# Nanobody binder for an RHS repeat protein: interface notes

## The target and its site

The target is an RHS repeat protein from Pseudomonadota, and the sequence below may be one domain of it. RHS repeats are found in large bacterial proteins, some of which carry toxins. The binder is a nanobody, numbered sequentially along the chain shown.

Target sequence: MDDKYSYDDYYLSYSGARLPLNMVNRLTAEDIHNRNTFFGVNRDEDGRIVLIHKRVYGAIELSHSYSYDAAGRLAGAEIIGADEDGRRLEFGSDGSIISDEEFEPDG

Starting nanobody, the first parent sequence: QVQLQESGGGLVQPGGSLRLSCAASGSISSSSDVGWYRQPPGKQREWVATILSDGTTSYADSVKGRFAISRDNAKNTVYLQMNDLKPEDTAVYYCNALRSLRESWGQGTQVTVSS

The two are predicted to dock like this:
């Protein structure tokens, strides 16, 4: 399995607790060379965020994965923390949370 | 579960200063990222500032240069120093631990900037 990641964009931080997270203070790939902490982001063909990693000394301390329905609305989110706690969310077409479950990630 | 309590709000004149506190009643560790948010009257909650576990700070453009976020690990508290306050800063201010997206928002602390 490929544990090596390549990111489309890099950020210093993020704002908000609502999903998808709003990434703030964009960094270049060169900027992250000497940083202990940064956020890596991948996007789909439409520019929507599908993956966020908080990287701390090379480890993934926080991971968000997003999926979208055919209309481009957020349909699902999977959040994995450093303590191997996982949270899986499903959203209805009106944006309501229809499922919110804890799980143990299987890396 | 971490419970957060905001305090330090009040009524202040334009140009004045306030210091808000975000104190944890549970185990908020120095490894948690903490954010400050605000909800102006009749508007959606908006991001103000973040302090990451490594001390990195970030600010919304509307407050940059006027607000400073900091943490005191001995007191398990995160602060928001607000200087040069403007009427537009009027809002209920909330803190949240960013790693704990499941936790509900606290009740907040009211800041009113008016002559």
């Amino acid at each position: 399995m490929d544990d090596k990641y390549s990111y489309d964009d890099y950020y210093l931080s993020y704002s908000g607790a609502r999903l998808p997270l709003n990434m703030v203070n964009r960094l270049t790939a060169e900027d992250i060379h000497n940083r202990n902490t940064f956020f890596g982001v991948n996007r789909d063909e439409d520019g929507r965020i599908v993956l966020i990693h908080k990287r701390v000394y090379g480890a993934i301390e926080l991971s968000h994965s997003y999926s979208y329905d055919a209309a481009g609305r957020l349909a699902g989110a999977e959040i994995i923390g450093a303590d191997e706690d996982g949270r899986r969310l499903e959203f209805g077409s009106d944006g309501s949370i229809i499922s919110d479950e804890e799980f143990e990630p299987d890396g | 579960q971490v419970q957060l309590q905001e305090s330090g709000g009040g009524l202040v004149q334009p140009g004045g200063s306030l210091r808000l506190s975000c104190a944890a009643s549970g185990s908020i560790s120095s490894s948690s990222d903490v954010g400050w948010y605000r909800q102006p009257p009749g508007k959606q909650r908006e991001w103000v500032a973040t302090i990451l576990s490594d001390g990195t700070t970030s600010y919304a453009d509307s407050v940059k240069g006027r607000f400073a976020i900091s943490r005191d690990n001995a007191k398990n508290t995160v602060y928001l120093q607000m200087n040069d306050l403007k009427p537009e800063d009027t809002a209920v201010y909330y803190c949240n631990a960013l790693r704990s997206l499941r936790e509900s928002w606290g009740q907040g602390t009211q800041v009113t900037v008016s002559s």

The site combined a loop running from Leu12 to Leu21 with strands that displayed both apolar and charged side chains, among them Phe39, Lys54, Ile79, Arg87 and Asp100. In the starting pose, binder Asp33 in CDR1 formed a salt bridge with target Lys54. CDR2 lay over Leu12, Thr37 and Phe39, and CDR3 reached Tyr14 and Arg87.

These effects were read from structures predicted by computer and scored where the two proteins meet; none was measured.

## CDR2 over Phe39 and Thr37

The first mutant was L52D + D54E, both in CDR2. In the parent sequence, Leu52 packed against target Phe39 and Asp54 hydrogen-bonded to target Thr37. The pair was predicted to be severely damaging, and the parent sequence was kept. The model no longer placed the binder with confidence, so no new contacts could be read. A likely contributor was the charge of Asp52, a poor match for the apolar ring of Phe39.

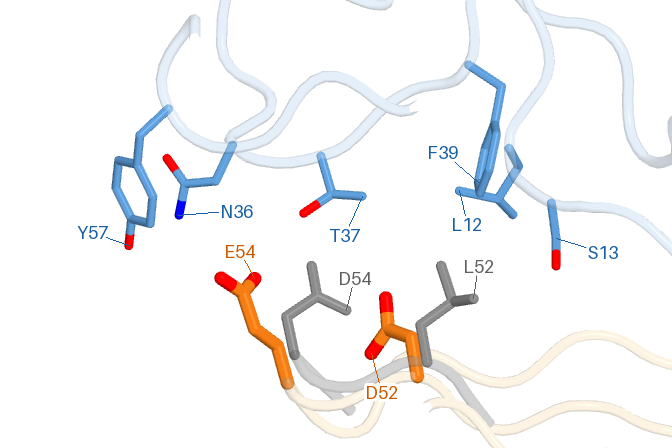
L52D + D54E near target Thr37 and Phe39, with the old side chains gray, the new ones orange and the target's residues blue. These views use one predicted model apiece and draw its polar contacts as dashes; the text counts only contacts that most of the models share.

## The CDR3 tip around Arg87

The next mutant was L101Y + E103W. Leu101 had made a backbone hydrogen bond to target Arg87, while Glu103 had no lasting contact. The mutant was superior by the predicted score and became the parent sequence. Tyr101 now packed against target Ile79, Arg87, Leu89, Ile97 and Asp100 and hydrogen-bonded to Asp100; Trp103 covered Ala17, Arg18, Leu19 and Leu21. Binder Arg99 lost its salt bridge with target Asp83. The gain probably came from the broad apolar surface of the two aromatic rings, though their shares could not be separated.

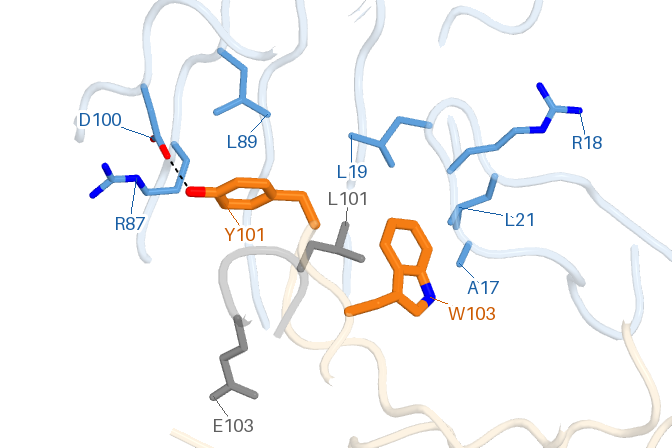
L101Y + E103W among target Ala17, Leu19, Arg87, Leu89 and Asp100.

T56I + R99V + W103E followed. Thr56 had packed against target Leu12, Arg99 had no lasting contact, and Trp103 had its new apolar coverage. Predicted binding was essentially unchanged, and the parent sequence stayed. Ile56 reached Thr37 as well as Leu12, and Glu103 kept only Arg18. Asp33 lost its salt bridge with Lys54, while Leu52 gained Tyr14. Attraction between Glu103 and target Arg18 may have offset part of the lost coverage.

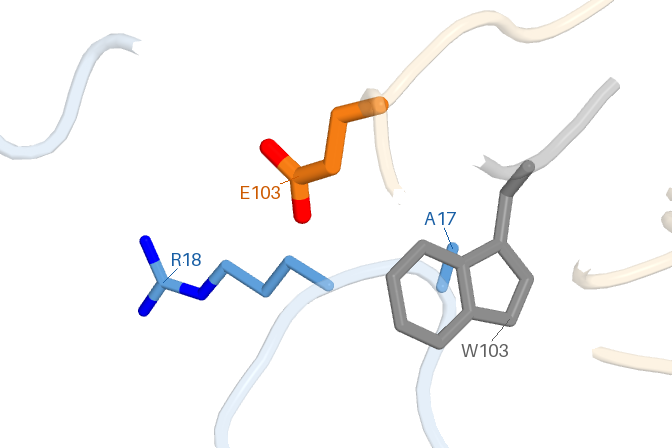
W103E beside target Ala17 and Arg18.

S53Q + D54N + Y101I + W103V changed both loops. Ser53 had only grazed target Lys54 and Glu61, Asp54 held Thr37, and the two aromatics covered the surfaces described above. The mutant was far less likely to bind, by the model, and was not carried forward. Its pose was too uncertain to show new contacts. Val103 offered neither the broad ring of tryptophan nor a charge for Arg18, which may have contributed.

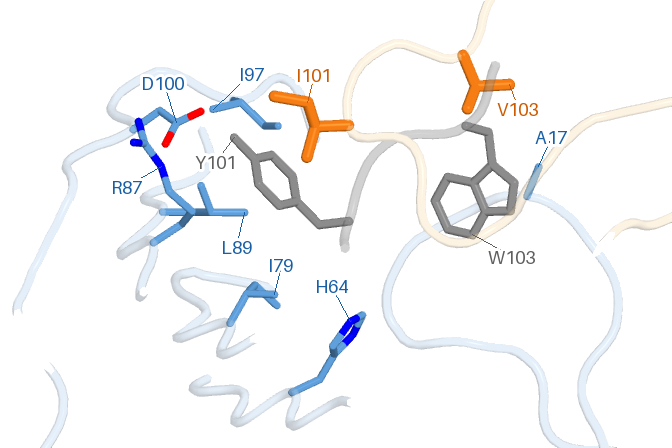
Y101I + W103V near target Ala17, Ile79, Arg87 and Leu89.

## CDR1 beside Lys54

S31V + D33F + S53K + Y101K was tried next. Ser31 and Ser53 lay lightly against target Lys54 and Glu61. Asp33 paired with Lys54 and also packed against and hydrogen-bonded to Tyr14; Tyr101 covered the Arg87 patch. The combination was predicted to diminish binding greatly, so the parent sequence remained. No reliable pose emerged. The changes removed a negative charge near Lys54 and added a positive one, a plausible source of repulsion.

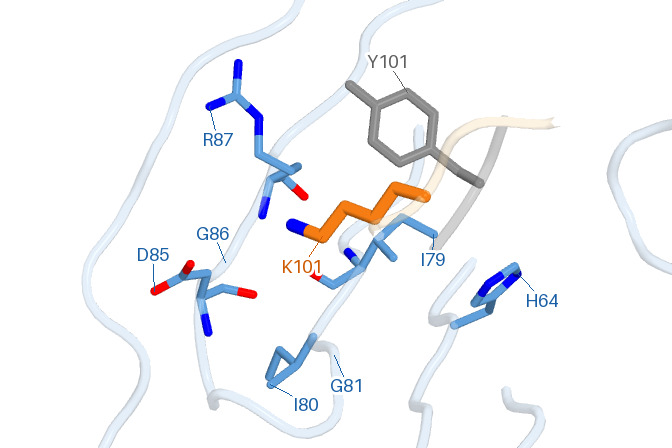
Y101K near target Ile79, Asp85 and Arg87.

S31K + D33M + D54L touched the same region: Ser31 beside Lys54 and Glu61, Asp33 on Lys54 and Tyr14, and Asp54 on Thr37. The modelled interaction became much weaker, and the parent sequence was retained. Again the binder had no dependable placement. Met33 could not replace the charge pairing with Lys54, which probably mattered, but the three changes were not tested apart.

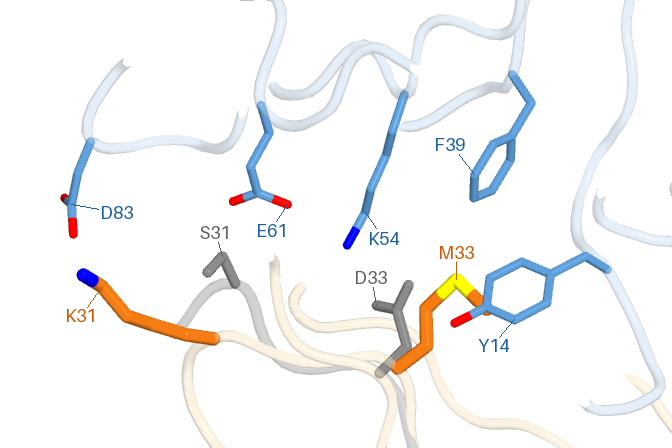
S31K + D33M near target Tyr14, Lys54 and Glu61.

## CDR2 at Ser13

S58N + R99V paired a CDR2 change with one in CDR3. Ser58 had hydrogen-bonded to target Ser13; Arg99 still had no lasting contact. The mutant was far inferior by the predicted score and was set aside. Asn58 only skimmed Ser13 and Asn25, and Val99 found no stable partner. Hydrogen bonds from Asp33 and Thr50 to Tyr14, and from the Ser100 backbone to His64, also disappeared. This broader loss of polar contacts may explain the drop.

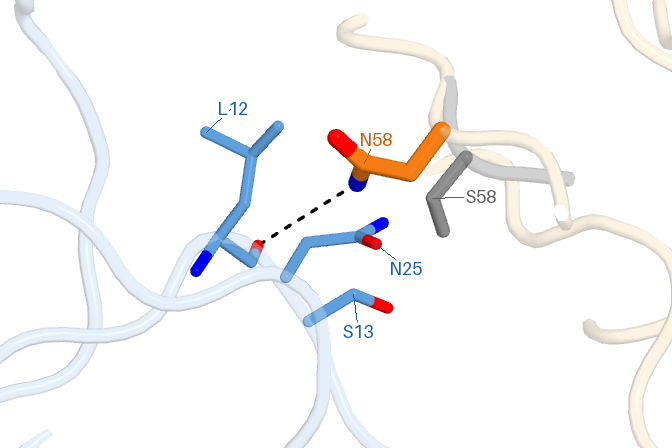
S58N near target Ser13 and Asn25.

D54S + S58N kept the asparagine and altered its neighbor. Asp54 had hydrogen-bonded to target Thr37 and Ser58 to Ser13. The double mutant was predicted to be highly damaging, leaving the parent sequence in place. With no trustworthy pose, the contacts did not show which change was responsible.

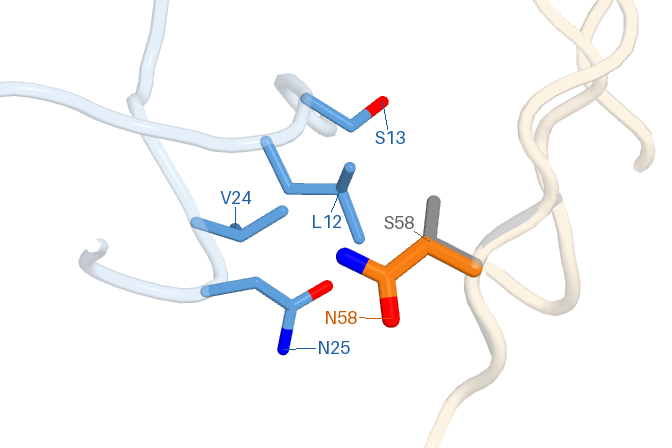
S58N near target Leu12, Ser13 and Asn25.

## CDR3 between Arg87 and Asp100

S53T + D54S + Y101K + R102E shifted the charges of CDR3. Besides the CDR2 contacts to Lys54, Glu61 and Thr37, the parent sequence had Tyr101 on the Arg87 patch and Arg102 in a salt bridge with target Asp100. The mutant was much less likely to bind, by the model, and was not adopted. Its placement was unclear. Lys101 brought positive charge toward Arg87 and Glu102 brought negative charge toward Asp100, so repulsion was a reasonable suspect.

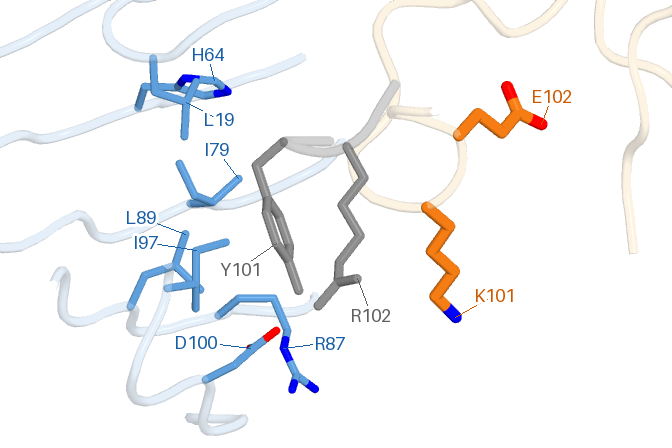
Y101K + R102E near target Arg87 and Asp100.

S53E + T56R + N96H + Y101W came next. Ser53 lay near Lys54 and Glu61, Thr56 packed against Leu12, Asn96 just reached Ala17, and Tyr101 covered the Arg87 patch and hydrogen-bonded to Asp100. Predicted binding fell sharply, and the parent sequence was kept. No firm pose was available, so no single change could be named as the cause.

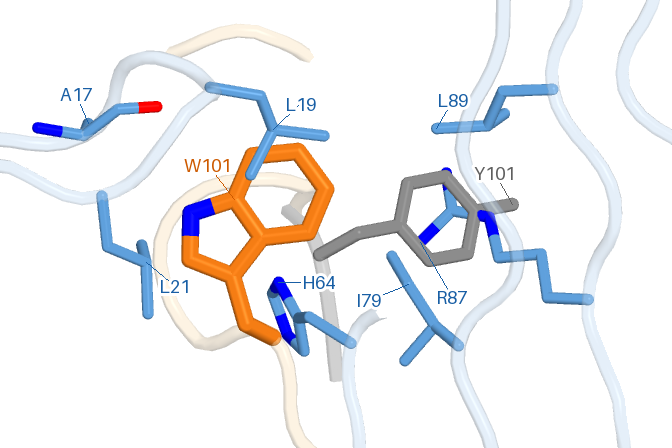
Y101W near target Leu19, Ile79, Arg87 and Leu89.

D54S + Y101L changed one contact to Thr37 and the aromatic contact over Ile79, Arg87, Leu89, Ile97 and Asp100. The pair was predicted to be tolerated, with no clear gain, so the parent sequence stayed. Ser54 still hydrogen-bonded to Thr37. Leu101 packed against Ile79, Asp85, Gly86 and Arg87, and its backbone hydrogen-bonded to Arg87. These contacts plausibly made up for the lost ring.

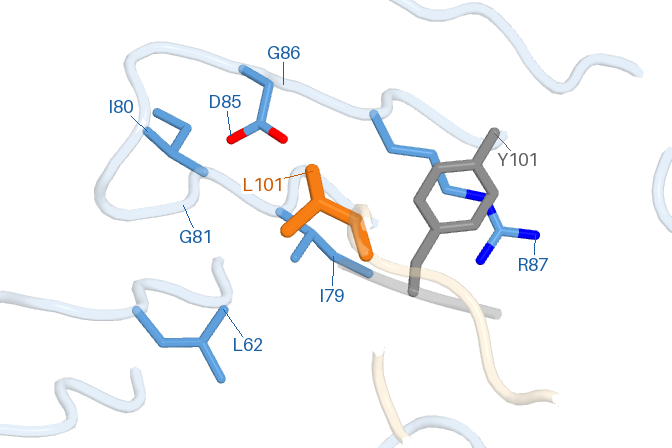
Y101L near target Ile79, Asp85, Gly86 and Arg87.

T50N + L52E + Y101Q altered three established contacts: Thr50 to the Tyr14 backbone, Leu52 to Phe39, and Tyr101 to the Arg87 and Asp100 area. The mutant was predicted to be severely damaging and was dropped. The model gave no secure placement. Glu52 set a charge against apolar Phe39, a likely contributor alongside the other two changes.

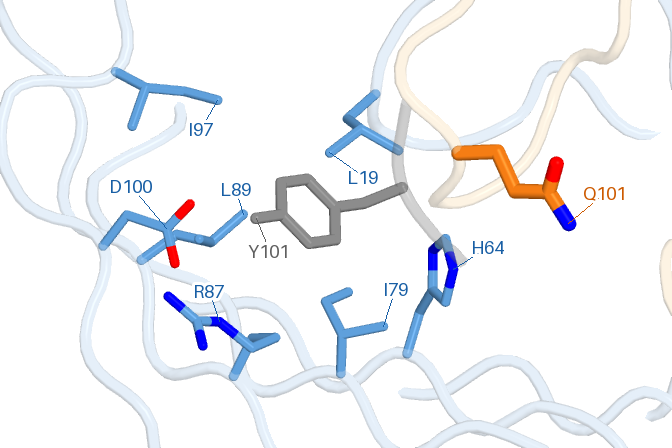
Y101Q near target Ile79, Arg87, Leu89 and Asp100.

## CDR1 and CDR3 around Glu61 and Ala17

S31K + D54N + N96Y + S100T spread across all three loops. Ser31 grazed Lys54 and Glu61, Asp54 held Thr37, Asn96 grazed Ala17, and the Ser100 backbone hydrogen-bonded to target His64. The mutant was far inferior by the predicted score, and the parent sequence remained. Yet Lys31 formed a salt bridge with Glu61, Asn54 kept Thr37, and Thr100 kept its backbone bond while adding Leu62. The visible contacts did not explain the result.

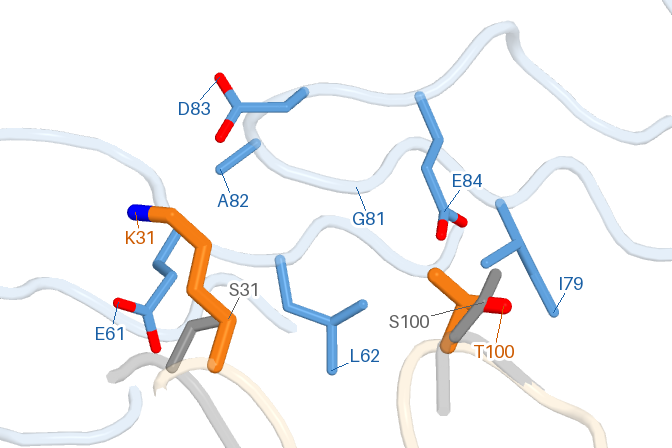
S31K + S100T near target Glu61, Leu62 and Ala82.

D54S + W103H altered the Thr37 contact together with the tryptophan over Ala17, Arg18, Leu19 and Leu21. It was plainly less likely to bind, by the model, and was not carried forward. Ser54 made only slight contact with Thr37, and His103 packed against Ala17 alone. The smaller, more polar ring probably gave poorer apolar coverage.

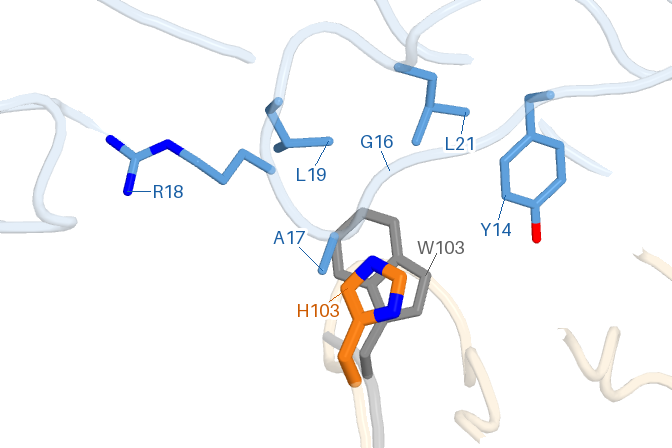
W103H near target Ala17, Arg18, Leu19 and Leu21.

## CDR3 along Ile79 to Arg87

T56I + R99V + S100G + Y101L joined several changes. Thr56 packed against Leu12, Arg99 had no lasting contact, the Ser100 backbone bonded to His64, and Tyr101 spanned Ile79 to Asp100. The mutant was predicted to boost binding and became the parent sequence. Ile56 covered Leu12 and Thr37; Leu101 packed against Ile79, Asp85, Gly86 and Arg87 and regained the backbone bond to Arg87. Val99 and Gly100 made no lasting contacts. Added apolar contact by Ile56 may have helped, but the group could not be divided.

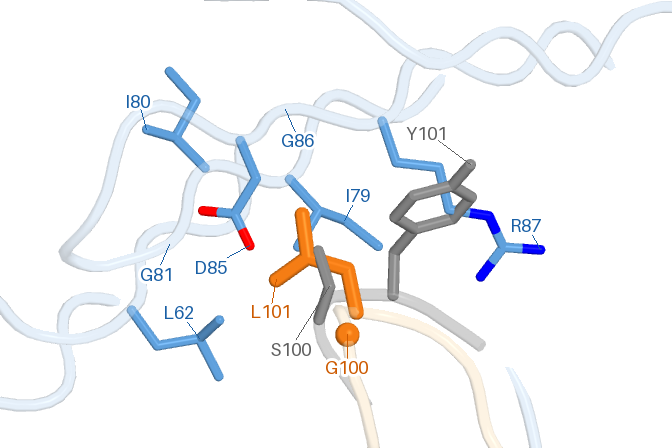
S100G + Y101L near target Ile79, Asp85 and Arg87.

L52Y + S53A + L101V started from that new parent. Leu52 packed against Tyr14 and Phe39, Ser53 now hydrogen-bonded to Lys54, and Leu101 held the Ile79 to Arg87 patch. The modelled interaction weakened greatly, and the parent sequence was kept. There was no credible pose to inspect. Ala53 could not replace the serine side chain's hydrogen bond, one possible contributor.

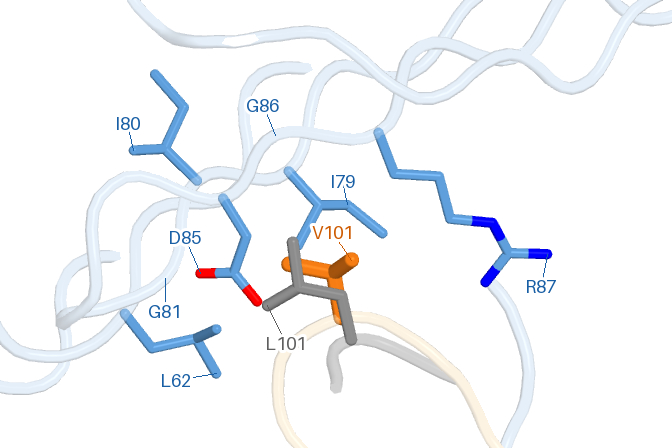
L101V near target Ile79, Gly86 and Arg87.

## CDR2 and the base of CDR3

D54S + S58N + L98D changed Asp54, which bonded to and packed against Thr37; Ser58, which hydrogen-bonded to Asn25; and Leu98, which lightly met Tyr14 and Leu62. The mutant was predicted to be advantageous and became the parent sequence. The binder shifted on the target. Ser54 still packed against Thr37, Asn58 hydrogen-bonded to the Tyr14 backbone and packed against Ser15, and Asp98 had no lasting contact. The new polar contact from Asn58 may have helped, although the shift and the other changes prevented a firm assignment.

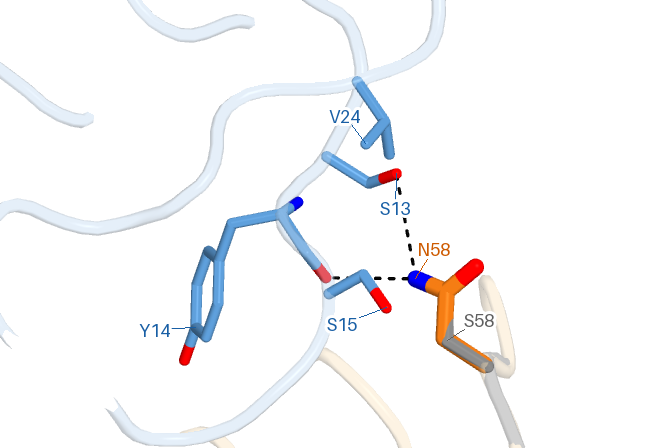
S58N near target Ser13, Tyr14 and Ser15.

## CDR1 at Lys54 and the middle of CDR3

D33E + I56L + G100F altered the Asp33 contacts with Lys54 and Tyr14, the Ile56 packing against Leu12 and Ser13, and a glycine lying lightly near Leu19, Ile79, Arg87 and Leu89. Predicted binding dropped heavily, and the parent sequence stood. No assured pose resulted. Phe100 was far bulkier than glycine and may not have fitted, but the other two changes could also have contributed.

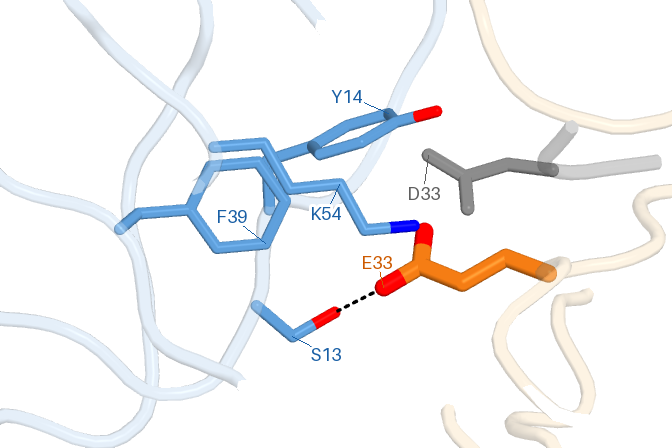
D33E near target Tyr14 and Lys54.

## The best sequence

The best prediction was the D54S + S58N + L98D mutant, including the changes it had inherited. It was far superior to the starting nanobody by the predicted score, and its modelled interface was confident.

Best nanobody sequence: QVQLQESGGGLVQPGGSLRLSCAASGSISSSSDVGWYRQPPGKQREWVATILSSGITNYADSVKGRFAISRDNAKNTVYLQMNDLKPEDTAVYYCNADVGLRWSWGQGTQVTVSS

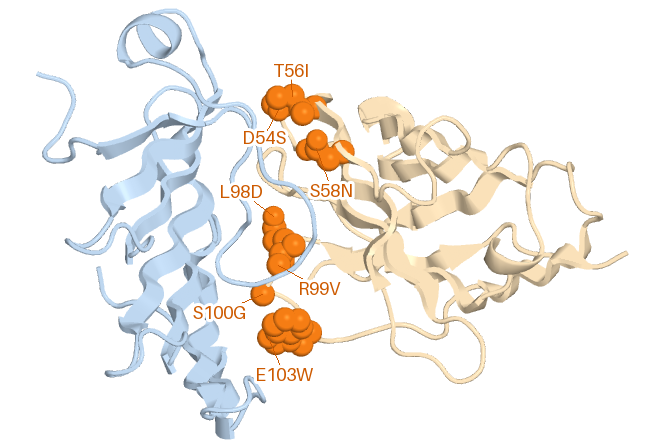
The whole final complex, with the target pale blue, the binder pale orange and the side chains that differ from the start as orange spheres.

## What this target wants from a binder

Every mutant combined changes, so these lessons describe what the predictions favored, not isolated effects.

Near target Lys54, they favored a compact negative side chain at binder position 33: Asp33 also reached Tyr14, and the mutants with Glu, Phe or Met all fared much worse. Ser53 added a hydrogen bond to Lys54 in the best pose, and no replacement there was part of an improvement.

Over Phe39 and Tyr14, they favored apolar Leu52; acidic replacements are best avoided. Ile56 suited the neighboring Leu12 and Ser13. Ser54 was acceptable beside Thr37 in some combinations. Asn58 depended on its surroundings: it appeared in two much poorer mutants, then in the best one, where it bonded to the Tyr14 backbone.

In CDR3, Leu101 suited the Ile79 to Arg87 patch, with its backbone bonded to Arg87. Tyr101 also worked, but Lys101 appeared only in much poorer mutants. A broad apolar ring at 103 was generally favored, although Glu103 was tolerated in one combination; in the best pose Trp103 packed against Arg87 and Leu89. Val99 covered Ala17 and Leu21 there, while small Gly100 was compatible with the fit. The predictions advise against bulk at 100 and against charge placed opposite Phe39 or beside a like charge.